The target is a bacterial integron gene cassette protein. Its binding site is mostly a face of beta strands bordered by loops.

The target's sequence: MNQAIHFKTSMFDVSKEKENPINPIYGLSLLEWLRKKLEGRIDITEPDAEDWGWFSELEYEGNNYLIGACAFFEKGDDSTSEIEWVFQVHKHRNLKEKLFGQNKMTDSDGCFLFFKGLFDQEPGIKEVGVA

The starting design, a 65-residue minibinder: DEELKKETVSLIRNTIGTKDFLEIMKEAIPIFKEYHGNDEEKLRVLLAQFVNWYINVKRDIEENQ

Here is the predicted structure of the unmutated complex.
């Protein structure tokens, strides 16, 4: 079952991101771009930091999700180059759903496929795969 | 690949809390190379999977607190 989407892009200058206060891991630019792009369609929370990257939360078709972003970029790398990105989609399930094995995220998850389609269609995003 | 996942998840579980994400990822890369060598496409996929496994382990720990 896939929960990650990986791709290459040079659309974002991640060196200009607000610093992640936990680890020197970039990802904010992707989430800010998505939040603006989907304004009025999907309410995406203001991104927040984690030790593995940046995350936002959203509701999609009656389910709650965490979306995560991390760019494989180190300080000193060429910020104008094509960078590898990982985008995560994690479905929240309540206790009953977990105990009874209900509402599990699948490869046909609507939210996952929505973001997969969005990235597939973006001209500046290349080599989209799932993991 | 089931053995690679188990080994990597075990690494994450045993070191989360004492090592950060970047330190654990750097320790996982030799594991990935042991199974798949320097196959760049396979390593690219495994790194994406690593981020996923890390997040899942972290959430699992938090839920069992």
């Amino acid at each position: 079952m896939n929960q990650a989407i990986h791709f290459k892009t040079s659309m974002f200058d991640v060196s200009k991101e607000k610093e992640n206060p936990i680890n020197p891991i970039y990802g904010l630019s992707l989430l800010e771009w998505l939040r603006k792009k989907l304004e009025g369609r999907i309410d995406i929370t203001e991104p927040d930091a984690e030790d593995w990257g940046w995350f936002s939360e959203l509701e999609y078709e009656g389910n709650n999700y965490l979306i995560g972003a991390c760019a494989f970029f180190e300080k000193g790398d060429d910020s104008t180059s094509e960078i590898e990105w990982v985008f995560q989609v994690h479905k929240h399930r309540n206790l009953k759903e977990k105990l009874f094995g209900q509402n599990k995220m699948t490869d046909s998850d609507g939210c996952f496929l929505f973001f997969k389609g969005l990235f597939d269609q973006e001209p500046g995003i290349k080599e989209v795969g799932v993991a | 690949d089931e053995e690679l996942k188990k080994e990597t998840v075990s690494l994450i579980r045993n070191t989360i809390g004492t090592k950060d994400f970047l330190e654990i990822m750097k320790e996982a890369i030799p594991i990935f190379k042991e199974y798949h060598g320097n196959d760049e496409e396979k390593l690219r996929v495994l790194l994406a999977q690593f981020v996923n496994w890390y997040i899942n382990v972290k959430r699992d720990i938090e839920e069992n607190q």

The target's strands present H6, V86, Q88 and H90, and its loops add I25, D51, W52 and F72. The binder meets them mainly with its third helix, helped by its second. All structures here, and all verdicts on whether binding improves, weakens or holds, are computed rather than measured.

What does F21K do, given that this second-helix phenylalanine rests against the target's I25, D51 and W52? The design is predicted to bind worse than the start. The binder sits differently, with the lysine against target F72 and in a salt bridge with E84. The aromatic ring probably helped hold the original arrangement.

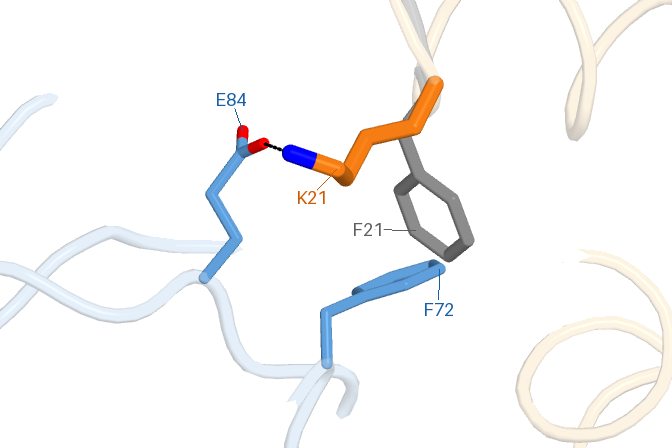
F21K near target F72 and E84, with the old binder laid onto the new pose (old side chain gray, new orange, target residues blue). Throughout, dashed lines are the polar contacts of just the one model drawn; only those that persist from model to model count as bonds in the text.

What about E63Q, which neutralizes a binder glutamate paired with the target's K98? Predicted binding is about the same, so the start remains the running best. The glutamine only grazes K98, suggesting that the salt bridge contributes little.

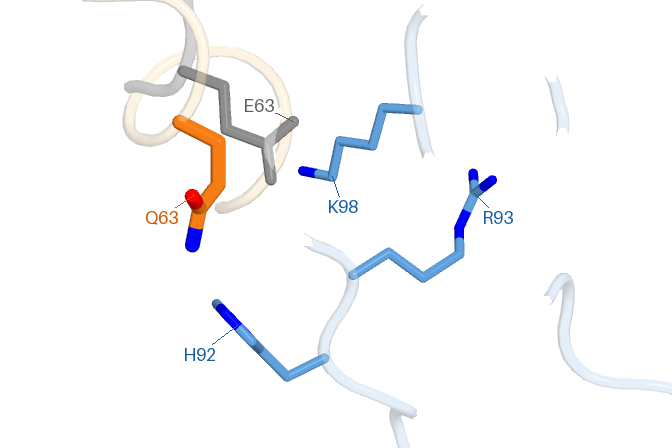
E63Q with target H92, R93 and K98.

How do R44Y and V51A fare together? Binder R44 lies against target H6 and K8 and forms salt bridges with E84 and E127, while V51 touches target F72 and Q88. This design is predicted to bind far worse. No reliable pose emerges, and lost charge pairing, lost packing or both could be responsible.

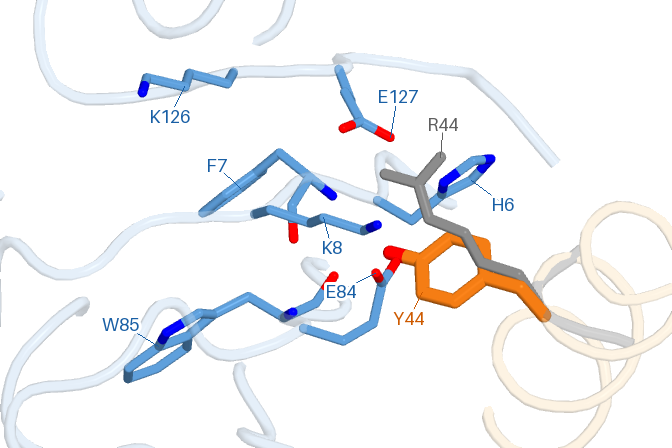
R44Y laid onto the earlier pose, near target H6, K8, E84 and E127.

What if A48I comes with Y54A? Binder A48 sits against target H6 and V86, and Y54 touches target W52 and hydrogen-bonds to D51. Far worse binding is predicted, with no dependable placement of the binder. Isoleucine may crowd the strands, or the tyrosine may be missed.

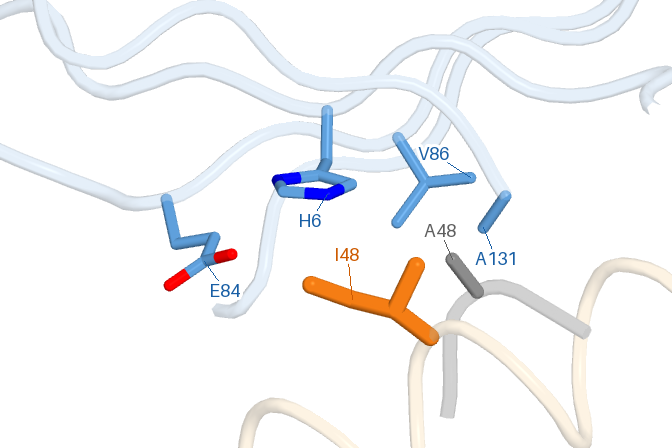
A48I with target H6, E84, V86 and A131.

What follows from N52A, where the binder's asparagine touches target Q3 and hydrogen-bonds to H90? The design is predicted to bind far better and becomes the running best. Alanine only brushes Q3, Q88 and H90, while binder V51 gains contact with target C70. A smaller side chain may let the helix settle better, and a hydrogen bond does not always repay the cost of stripping water from polar groups.

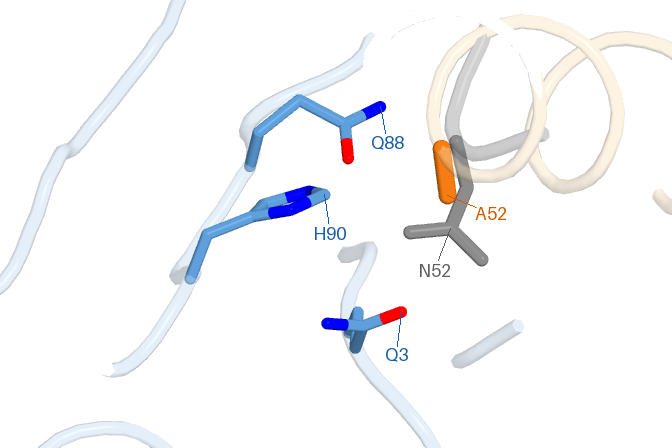
N52A with target Q3, Q88 and H90.

With N52A carried forward, how does A48I fare beside Y54R? The alanine still touches target H6 and V86, and the tyrosine D51 and W52. The pair is predicted to bind far worse, and its pose is uncertain. Arginine could in principle pair with D51, but any such attraction seems unable to offset the lost ring, the added bulk at 48, or both.

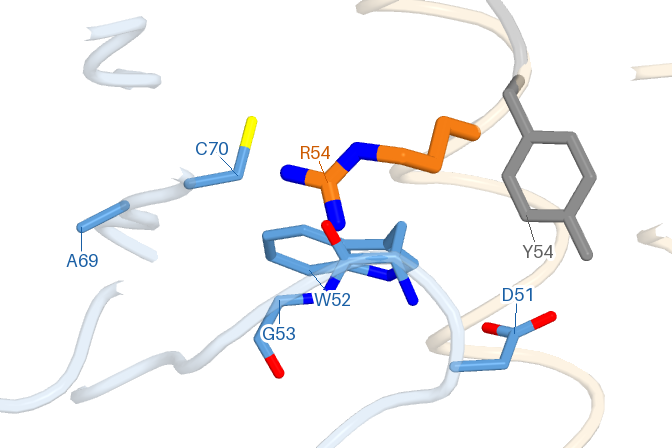
Y54R laid onto the earlier pose, near target D51, W52 and C70.

What happens when Y54I and I55F move the aromatic ring one position along? Binder Y54 meets target D51 and W52, and I55 meets W52, Q88 and H90. Predicted binding is far worse. Without a trustworthy pose the cause is unclear, though these neighboring positions may need different shapes.

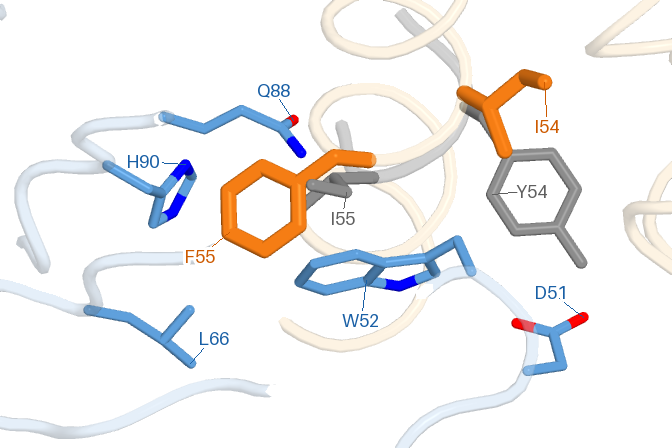
Y54I and I55F with target D51, W52, Q88 and H90.

And L22N, which replaces a second-helix leucine lying against the target's P24 and I25? This design is predicted to bind better and takes over as the running best. The asparagine makes only faint contact with target N23 and I25, and binder R59 gains a hydrogen bond to target H92. A polar residue may suit this loop edge better than leucine.

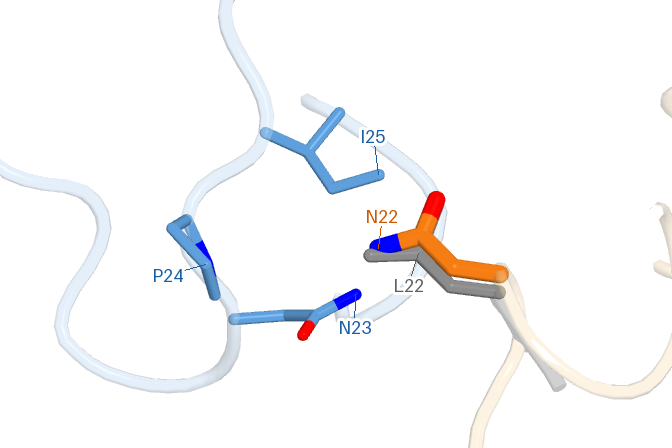
L22N with target N23, P24 and I25.

On that background, what comes of V51T, where the valine touches target C70, F72 and Q88? The design is predicted to bind worse. Of those contacts threonine keeps only Q88, and new contacts from binder F21 and N22 do not compensate. The two side chains have similar shapes, so the likely problem is a hydroxyl where the target prefers a methyl.

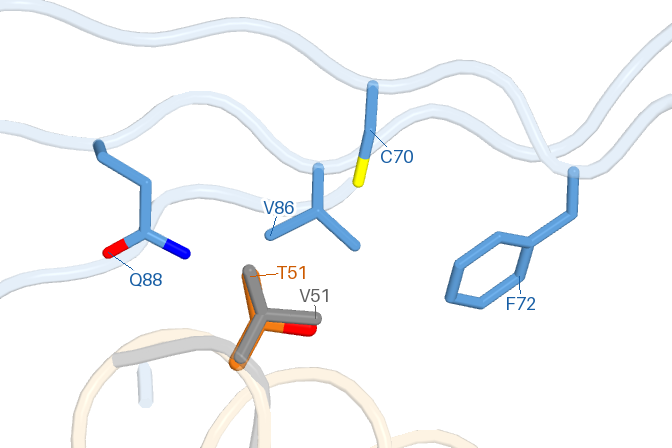
V51T with target C70, F72, V86 and Q88.

What do N22K and A52S do together? Binder N22 skims target N23 and I25, as A52 does Q3, Q88 and H90. Predicted binding hardly changes, and neither replacement is kept. Lysine touches target I25, hydrogen-bonds to the P24 backbone and forms a salt bridge with E74, while serine hydrogen-bonds to Q88. These bonds may merely replace bonds to water, or the two replacements may offset each other.

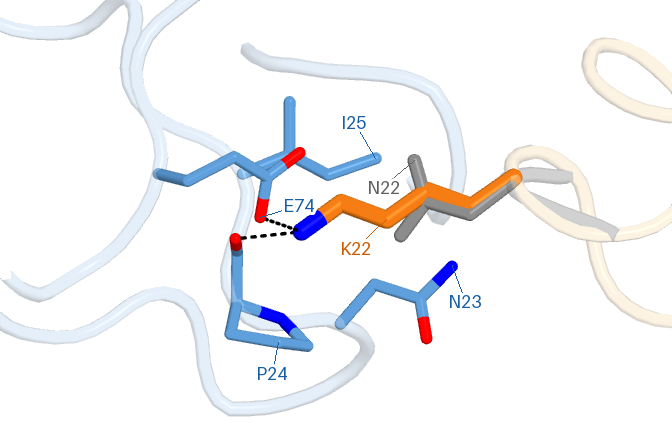
N22K with target N23, P24, I25 and E74.

How about E63D, shortening the acid that pairs with target K98? The design is predicted to bind about as well, and the running best stands. Aspartate preserves the salt bridge, and this position near the binder's end appears tolerant.

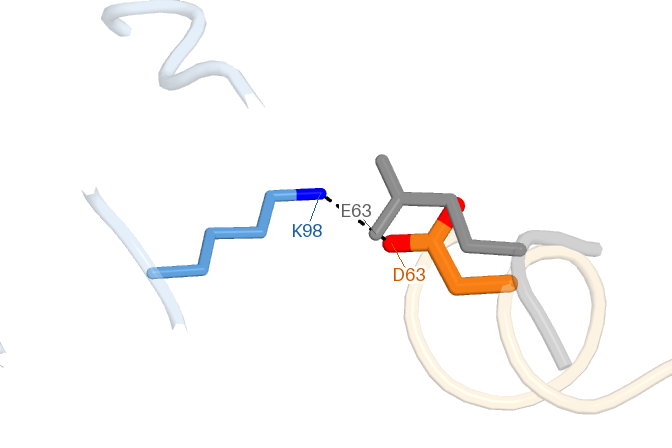
E63D with target K98.

What is the effect of V51R, at the valine facing target C70, F72 and Q88? Binding is predicted to be far worse. Arginine touches C70 and Q88 and hydrogen-bonds to the target's W52 backbone, but the binder shifts, and its R44 loses its bonds to target E127. Making room for a long, charged side chain probably disturbs the interface well beyond this position.

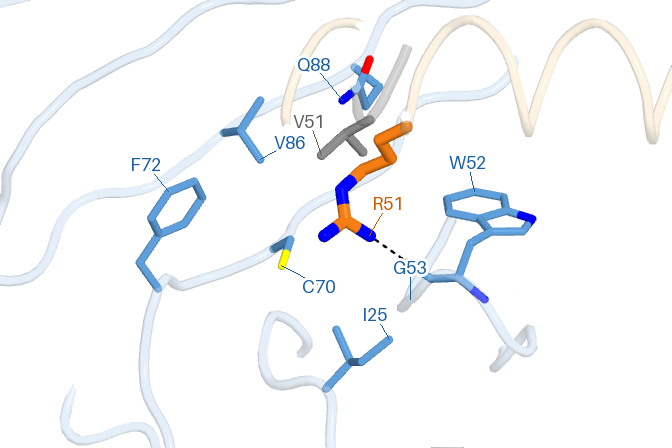
V51R with target W52, C70, F72 and Q88.

Where do Y54M and E63M lead? The tyrosine contacts target D51 and W52, and the glutamate pairs with K98. This design is predicted to bind far worse and cannot be placed reliably. Since position 63 tolerates other replacements, suspicion falls on the lost tyrosine, although this pair cannot prove it.

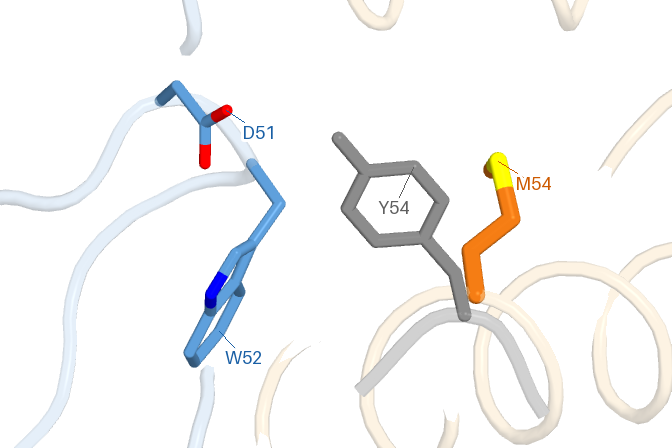
Y54M with target D51 and W52.

What does A48T do alone, where alanine lies against target H6 and V86? The design is predicted to bind far worse. Threonine keeps both contacts and reaches target A131, and others appear elsewhere, but binder V51 loses target F72. The branched side chain may wedge the helix out of its close fit.

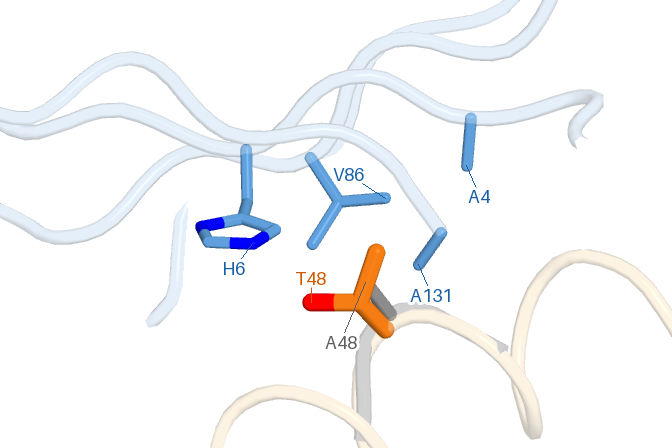
A48T with target A4, H6, V86 and A131.

What about D20T with I55A? D20, in a binder loop, scarcely reaches target N23, while I55 rests on W52, Q88 and H90. The design is predicted to bind better, and both replacements join the running best. T20 has no stable target contact, and A55 keeps only W52. Binder N22 now hydrogen-bonds to target N23, V51 trades target C70 and Q88 for V86, K58 settles against target D51, and N56 loses its bond to target H90. Less bulk at 55 or less negative charge at 20 could help, but neither is tested alone.

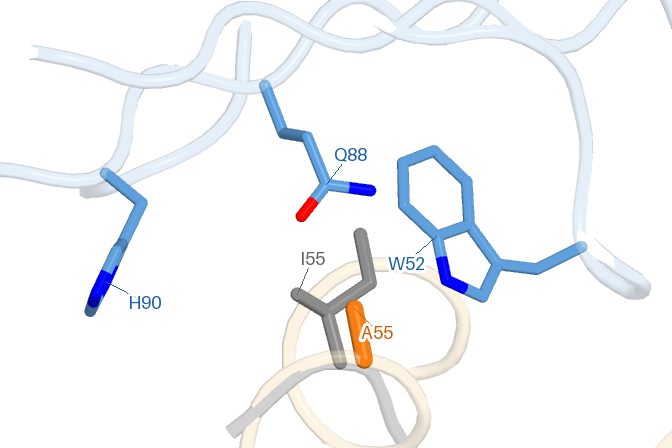
I55A with target W52, Q88 and H90.

What does M25I change, at a second-helix methionine touching target F72? Predicted binding is essentially unchanged, so methionine stays. Isoleucine also touches F72, and binder R59 gains a hydrogen bond to target H90. Either nonpolar side chain seems to serve.

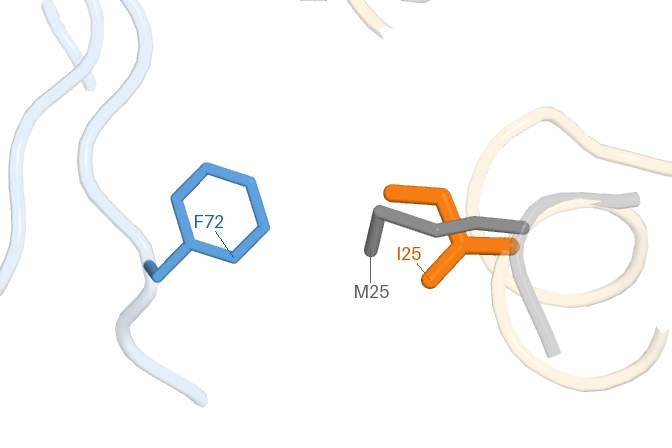
M25I with target F72.

The best design overall carries D20T, L22N, N52A and I55A, and is predicted to bind far better than the start, with a confidently modelled interface.

Its sequence: DEELKKETVSLIRNTIGTKTFNEIMKEAIPIFKEYHGNDEEKLRVLLAQFVAWYANVKRDIEENQ

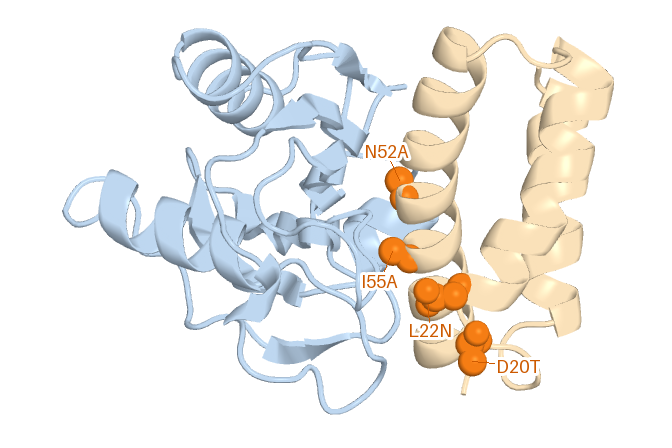
The final complex, with the target pale blue, the binder pale orange and side chains that differ from the start as orange spheres.

So what does this target want from a binder? The predictions favor a helix lying close along its strands, with a small alanine at 48 against target H6 and V86, a nonpolar valine at 51 against target F72, and a small residue at 52. Alanine at 55 is favored too, at least alongside threonine at 20. Beside the target's W52 they favor phenylalanine at 21 and probably tyrosine at 54, which also bonds to target D51, while arginine at 44 complements target E84 and E127. The evidence for 44 and 54, however, comes only from paired replacements.

At the edges, the predictions prefer polar asparagine to leucine at binder position 22 and allow some latitude at 25 and 63. They argue against branched side chains at 48, polar or charged ones at 51, and giving up the aromatic residues near W52. An extra hydrogen bond or salt bridge is not in itself a sign of better predicted binding.